# Side-chain changes in a minibinder against a Flavobacterium DUF4829 protein

The binder covered a surface of the DUF4829 domain-containing protein from Flavobacterium where β-strands present hydrophobic side chains flanked by lysines. A short strand, loops and the second helix of the 64-residue binder lay across it. All structures and binding effects described here came from computation, not experiment.

Target: MNAIQIIQKVKITLIVLFLTASYTNTRKKDNLITLKKFDQKHIKEEEKLSTTDSIKKSFLDTLNTKESPVQIILSKLSNTEYSDHKDIQLIYKNVSTKKIKAIKFEWYCENVFEKPASGRNFFIKGKSGGISNILLKPKETRSQVWEDFSTDADKIIKARVYFVMFSNGTKWELNK

Starting binder: SEEEEAAIKQALFDRLKEILRQNPELGYNPDEIVQPSDLTVEELRRIIAEVEESVRERRRRRGQ

This is the structural model for those sequences.
């Protein structure tokens, strides 16, 4: 196979890879602070109900999450190469036919002692969260990272979506 | 064909679940993965590539 044929095969392969641009990757450092400012009502309602056992149990109950217009495909808690700070990554998809302009996520994490994780970004017994304010097109899949999340968190137990705002002004909220 | 594409997706999804089971330190729960019906082969390959890079990154940090 001569060099021209190799270049043509690589070029065709690269063109095919670029034609399927429904997958995006974003990073934001201050999303967790923004969530706290935007959703005081949700935090107060959770505080009213919450023991540690009830918070963990509510995350493991997946009954109503299947109705969400945003489905979380994967969640990950990871270190960076040169830091003890953890990043949280979600891979998620808009499974609806509507454009989405905002999403609120929450997650429950535990430390190495299997106790609710703590840190400046964990406000309710292992529970914290993040937001996206970036437009998510119908059927688009996105990878998003929230950096510098915690030094105490060791394992993400469960992540969920609890609020979605569509571009047309309608909304979806997690029941119960 | 549609039958071939569905078989490829199932194989890729099974591979993803196996990678997650073999690497529990990554913090994923392989039994709680949601597979939306309209996830494409290419999206699934990109997700797998990202997960495999996370495995390699952890191995480098642990000296493996």
């Amino acid at each position: 196979m001569n060099a021209i044929q190799i270049i043509q095969k690589v070029k065709i392969t690269l063109i095919v890879l670029f034609l399927t641009a429904s997958y995006t990757n974003t990073r934001k450092k201050d999303n967790l602070i923004t969530l706290k400012k935007f959703d005081q009502k949700h935090i107060k309602e959770e505080e009213k109900l919450s023991t540690t056992d009830s918070i963990k149990k509510s995350f493991l109950d997946t009954l109503n999450t299947k109705e969400s217009p945003v489905q979380i495909i994967l969640s990950k808690l990871s270190n960076t190469e040169y830091s003890d700070h953890k990043d949280i990554q979600l891979i998620y998809k808009n499974v609806s036919t509507k454009k989405i302009k905002a999403i609120k996520f929450e997650w429950y994490c535990e430390n190495v002692f299997e106790k609710p994780a703590s840190g400046r970004n964990f406000f309710i017994k292992g529970k914290s969260g993040g937001i996206s304010n970036i437009l998510l097109k119908p059927k688009e899949t996105r990878s998003q990272v929230w950096e510098d999340f915690s030094t105490d968190a060791d394992k993400i137990i469960k992540a969920r979506v609890y609020f979605v705002m569509f571009s047309n002004g309608t909304k979806w909220e997690l029941n119960k | 064909s549609e039958e071939e594409e569905a078989a490829i997706k199932q194989a890729l999804f099974d591979r993803l679940k196996e990678i997650l089971r073999q690497n529990p330190e990554l913090g994923y729960n392989p039994d709680e993965i949601v597979q939306p019906s309209d996830l494409t082969v290419e999206e699934l390959r990109r997700i797998i590539a990202e997960v495999e890079e996370s495995v390699r990154e952890r191995r480098r940090r642990r000296g493996q």

Each mutant was made from, and compared with, the best design up to that point, called the baseline. All mutations were in the binder.

## The second helix and its approach

In L39V+E42K+E43P, binder Leu39 had grazed target Ile73, Lys93 and Thr141, and Glu42 had lacked a stable contact. Binder Glu43 had formed a salt bridge with target Lys93 and a hydrogen bond to Thr141. The combination was a predicted setback for binding, and no reliable pose emerged. Proline removes the carboxylate and can distort a helix, although any of the mutations may have contributed.

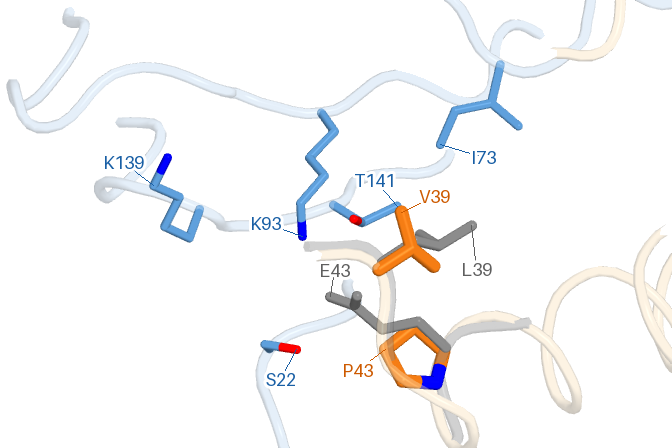
E43P and L39V laid onto the earlier pose near target Ile73, Lys93 and Thr141, with old side chains gray, new ones orange and target residues blue. Here and below, any dashes link polar atoms that lie close in one sampled model; the text follows the consensus of the predictions, so the two can differ.

E43D+E50A shortened the same glutamate along with binder Glu50, which had hydrogen-bonded to target Tyr23 and Gln89. The predicted advantage went to the baseline. The mutant could not be placed with confidence, perhaps because neither shorter side chain reached the target well.

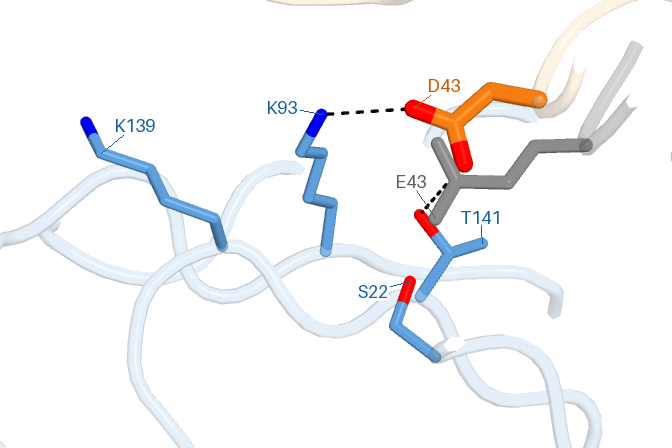
E43D near target Lys93, Lys139 and Thr141.

S54D replaced a serine that had hydrogen-bonded to target Lys76. The prediction was enhanced binding, and the mutant became the baseline. Binder Asp54 formed a salt bridge with that lysine, while binder Val34 gained a backbone hydrogen bond with target Ile73. A negative charge probably complemented the lysine better than a neutral hydroxyl.

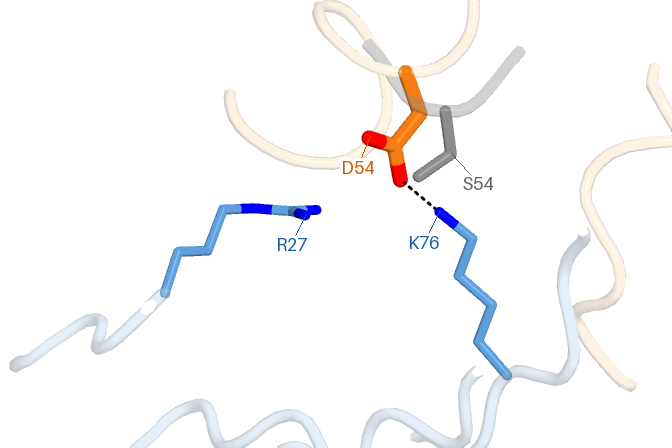
S54D with target Arg27 and Lys76.

## The strand edge and the neighboring helical face

In L16I+G27A, binder Leu16 had lightly touched target Leu74, and binder Gly27 had shared a backbone hydrogen bond with target Leu77. The mutant showed poorer predicted binding and was set aside. Ile16 made no lasting contact, and Ala27 only brushed target Leu77 and Asp154. Glycine may have permitted a backbone shape needed for the hydrogen bond, though its effect was not isolated.

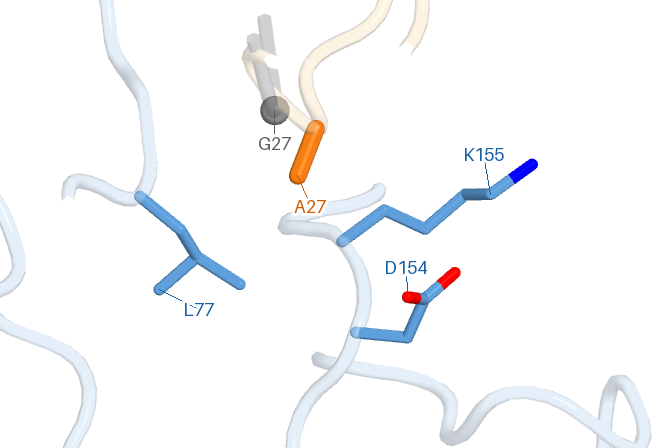
G27A near target Leu77, Asp154 and Lys155.

E50I+D54N altered binder Glu50, by then hydrogen-bonded to target Tyr23, Asn25, Gln89 and Ser143, and Asp54, the partner of target Lys76. Were the binder to take on both, the expected result would be a large loss of binding. No dependable pose was found. Asparagine cannot form the salt bridge, and branched isoleucine may have fitted the helix poorly.

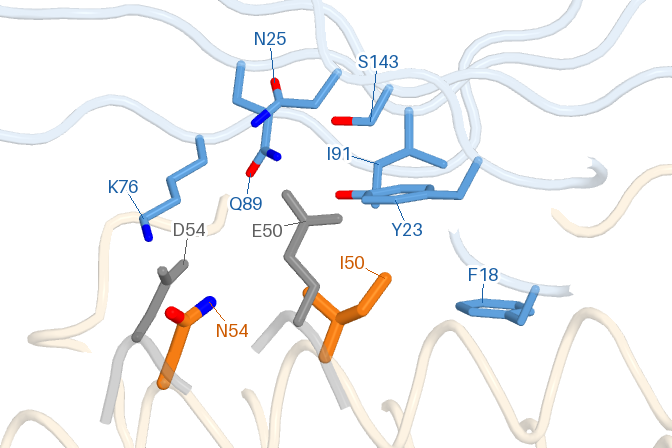
E50I and D54N near target Tyr23, Asn25, Lys76, Gln89 and Ser143.

Y28F+P36M changed binder Tyr28, which had rested against target Leu74 and Lys76, and Pro36, which had lain on target Ile73, Lys93 and Val95. Predicted affinity fell, and the binding position became uncertain. Loss of the tyrosine hydroxyl or of the proline's restraint on the loop could have been responsible.

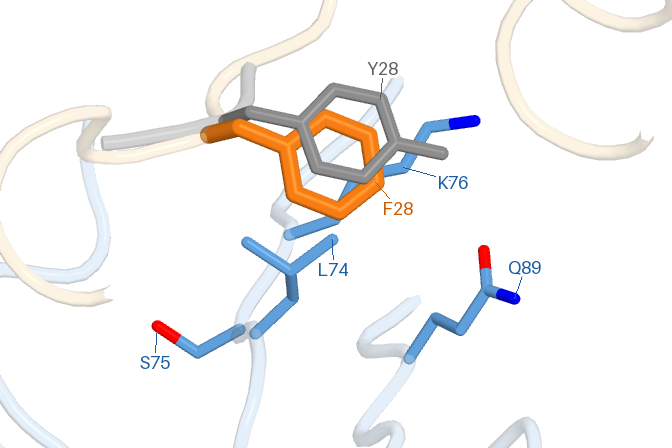
Y28F near target Leu74, Lys76 and Gln89.

## The loop and the middle of the second helix

L39I+R46Y+E50N replaced the loosely engaged Leu39, the hydrogen-bonding Glu50 and binder Arg46, which had leaned on target Tyr23. Together these were a modelled setback for binding. Binder Ile39 packed against target Ile73, but neither Tyr46 nor Asn50 held a contact. The helix apparently gave up more than the loop gained.

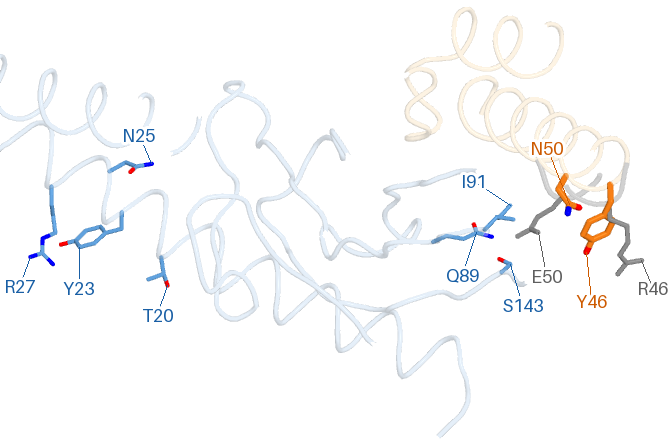
E50N and R46Y near target Tyr23, Asn25 and Gln89.

E32P+L39I+E50M again changed Leu39 and Glu50, this time with binder Glu32, which had packed against target Lys158 and formed a salt bridge with it. The predicted advantage went to the mutant, which became the baseline. In a shifted pose, binder Met50 lay on target Ile91 and Ile39 on target Ile73, while Pro32 skimmed target Ile73 and Leu74. Binder Ile47 gained contact with target Leu74 as binder Ile33 lost it, and Val34 traded its backbone bond to target Ile73 for packing.

The Glu50 hydrogen bonds were therefore dispensable in this setting. Long, flexible methionine may have reached a hydrophobic partner that alanine, isoleucine and asparagine could not, but no mutation could be credited alone.

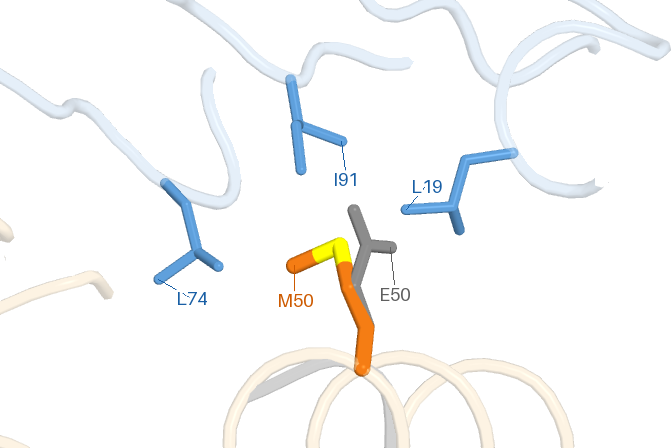
E50M near target Leu19, Leu74 and Ile91, with the old binder laid onto the new pose.

## The margins of the interface

E57K reversed the charge of a second-helix residue with no persistent target contact. It had essentially no predicted effect on binding and was not kept. Binder Lys57 likewise found no partner, suggesting that charge mattered little there.

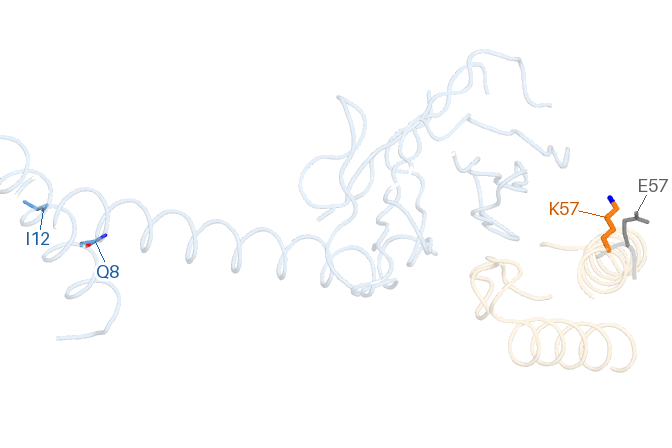
E57K with target Gln8 and Ile12.

L26F enlarged a loop residue that had only grazed target Lys76 and Leu77. The mutant showed much poorer predicted binding and was dropped. Binder Phe26 still just brushed those residues, but the pose moved. Binder Ile47 exchanged target Leu74 for Ile91, and binder Glu43 and Arg46 gained contacts with target Thr141 and Ser22, respectively. The ring may have been awkward to accommodate, although the contacts did not explain the size of the loss.

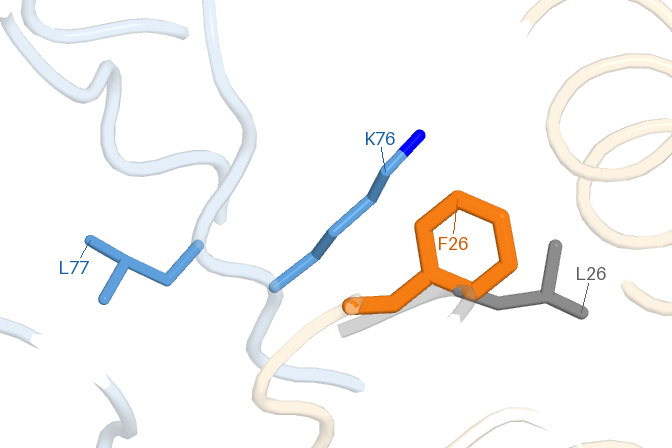
L26F beside target Lys76 and Leu77.

E43N+R61Y removed the binder's salt bridges from Glu43 to target Lys93 and from Arg61 to target Glu81. Adopting both would be expected to cause a large loss of binding. The mutant had no trustworthy pose, plausibly because neutral replacements could sustain neither charge pair.

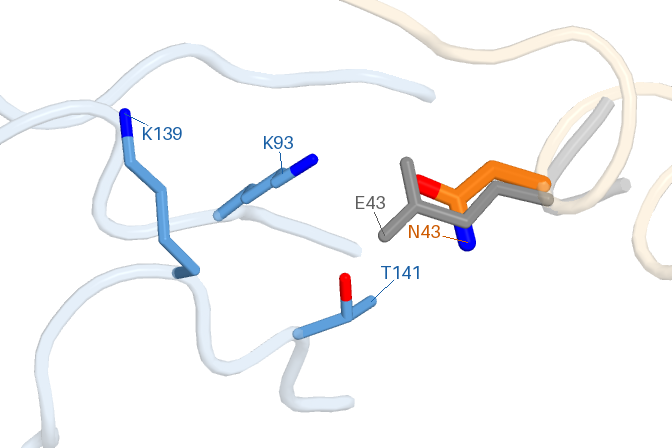
E43N laid onto the earlier pose near target Lys93, Lys139 and Thr141.

## The strand and the hydrophobic center

In N29R+I47W+V51Y, binder Asn29 had paired its backbone with target Ser75 and hydrogen-bonded to the backbone of target Ile156 and Ile157. Binder Ile47 had sat on target Ile73 and Leu74, and Val51 had just reached target Leu74. Computed affinity fell sharply, with no convincing pose. The larger side chains may have crowded the interface, and arginine would also have brought positive charge near target lysines.

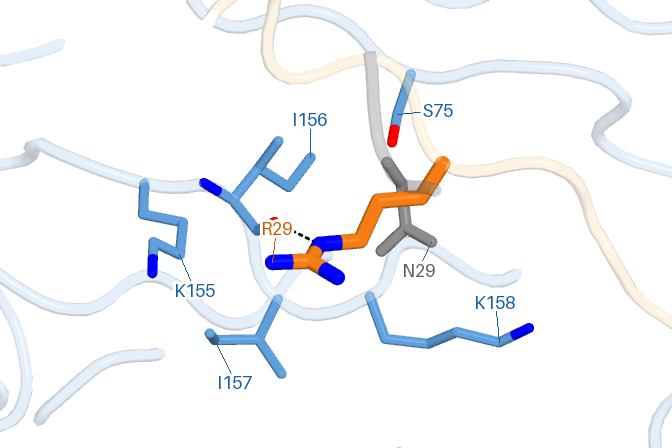
N29R near target Ser75, Lys155, Ile156, Ile157 and Lys158.

Y28H changed only the tyrosine lying against target Leu74 and Lys76. It was a major predicted setback, leaving the pose unresolved. The smaller, more polar ring probably covered the leucine and the lysine's hydrocarbon stem less well. Since the phenylalanine-containing mutant had also fared worse, an aromatic ring alone might not suffice.

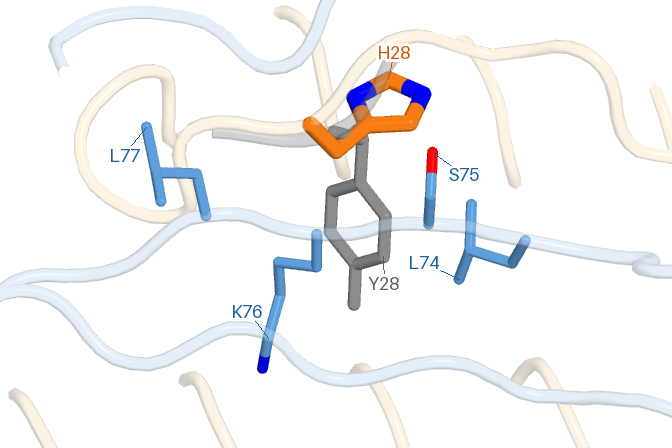
Y28H beside target Leu74, Ser75, Lys76 and Leu77.

P32N+E43Y+E57R replaced binder Pro32, in light contact with target Ile73 and Leu74, Glu43, paired with target Lys93, and the unengaged Glu57. The baseline held a large predicted advantage, and the mutant could not be reliably positioned. Every replacement of Glu43 had accompanied a loss, consistent with a need for its charge and reach, though none was tested alone.

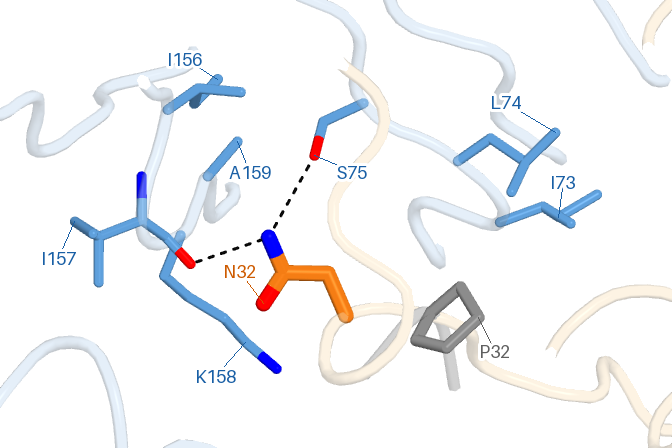
P32N near target Ile73, Leu74 and Lys158.

## The outer helix and the loop beside the strand

E57M put a hydrophobic side chain in place of the glutamate that had no steady partner. Predicted binding was about the same, and the baseline stood. Binder Met57 also stayed unengaged, so the position appeared to lie outside the working interface.

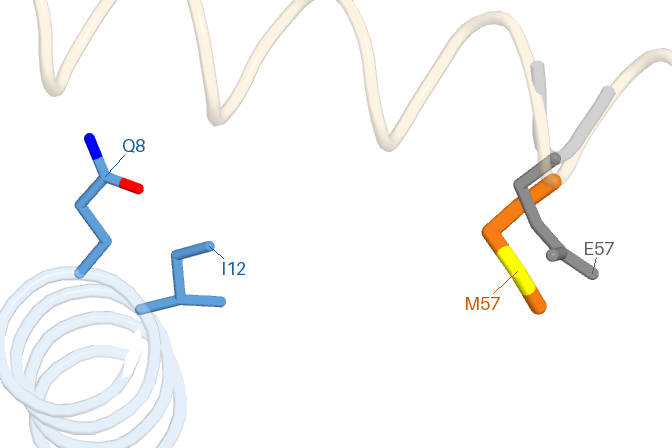
E57M with target Gln8 and Ile12.

In P30I+I33E, binder Pro30 had made no stable contact, and Ile33 had skimmed target Ile72 and Ile73. The mutant showed better predicted binding and became the baseline. The pose shifted, with binder Ile30 packing on target Leu74. Binder Glu33 lay against target Thr62, hydrogen-bonded to Thr65 and formed a salt bridge with Lys158.

Binder Asp31 gained packing on target Ile72 and Ile73 and a backbone hydrogen bond with the latter. Some contacts lapsed, including that of binder Ile47 with target Ile73. Removing proline may have helped extend strand pairing while glutamate suited the polar rim, but their contributions were not separated.

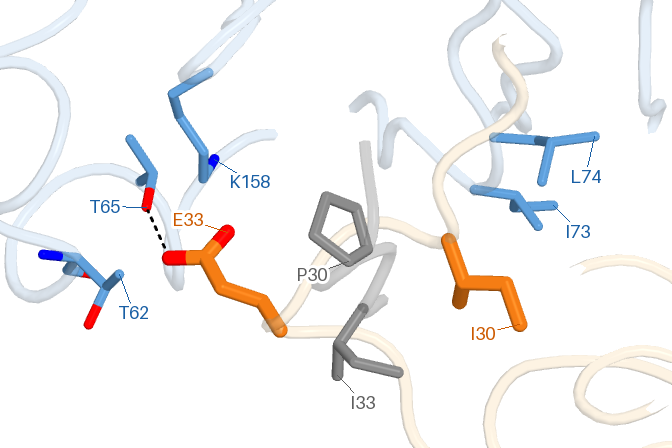
I33E and P30I with target Thr62, Thr65, Ile73, Leu74 and Lys158.

I8E+L44W changed one residue in each binder helix, neither in steady contact with the target. Were the binder to take on both, the predicted result would be improved binding, and the mutant became the baseline. Binder Trp44 packed on target Ile73, as did binder Ile39 and Ile47, while Glu8 remained unengaged. The broad indole ring probably helped enclose that isoleucine, although an indirect effect of Glu8 could not be excluded.

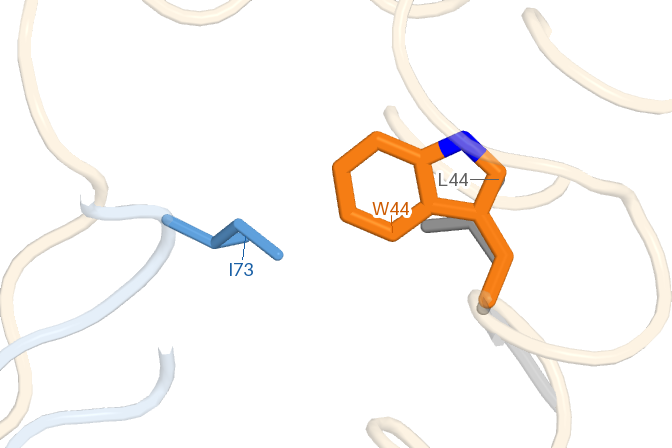
L44W beside target Ile73.

## The assembled interface

The best design carried I8E, P30I, E32P, I33E, L39I, L44W, E50M and S54D. It had a confidently modelled interface and far better predicted binding than the starting binder.

Final binder: SEEEEAAEKQALFDRLKEILRQNPELGYNIDPEVQPSDITVEEWRRIIAMVEEDVRERRRRRGQ

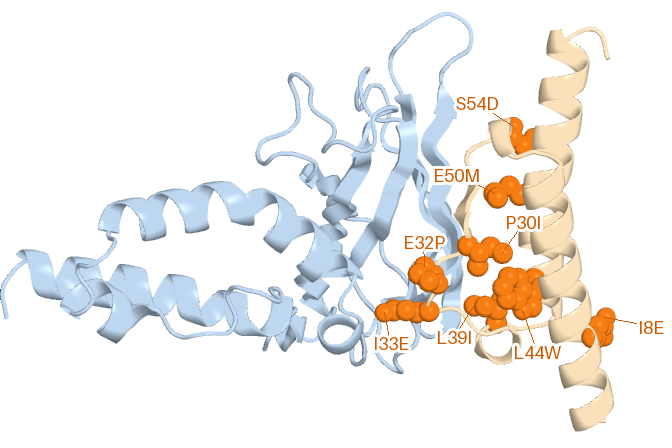
The final complex, with the target pale blue, the binder pale orange and side chains differing from the start as orange spheres.

The predictions favored hydrophobic cover for the target's central strand residues. Binder Val34, Ile39, Trp44 and Ile47 surrounded target Ile73, binder Tyr28 and Ile30 covered target Leu74, and binder Ile47 and Met50 met target Ile91. Backbone hydrogen bonds joined binder Gly27, Asn29 and Asp31 to target Leu77, Ser75 and Ile73, respectively.

Around this center, the predictions favored acidic side chains facing lysines: binder Asp54 at target Lys76, Glu43 at Lys93 and Asp31 at Lys158. Binder Glu33 ended up against target Thr62 and Thr65, and position 57 tolerated either charge or methionine.

The clearest changes to avoid were histidine at binder position 28 and phenylalanine at 26. On the weaker evidence of combined mutations, the predictions also disfavored replacing Gly27 or Glu43, neutralizing Asp54, placing short or β-branched residues at position 50, and enlarging positions 29, 47 and 51 together.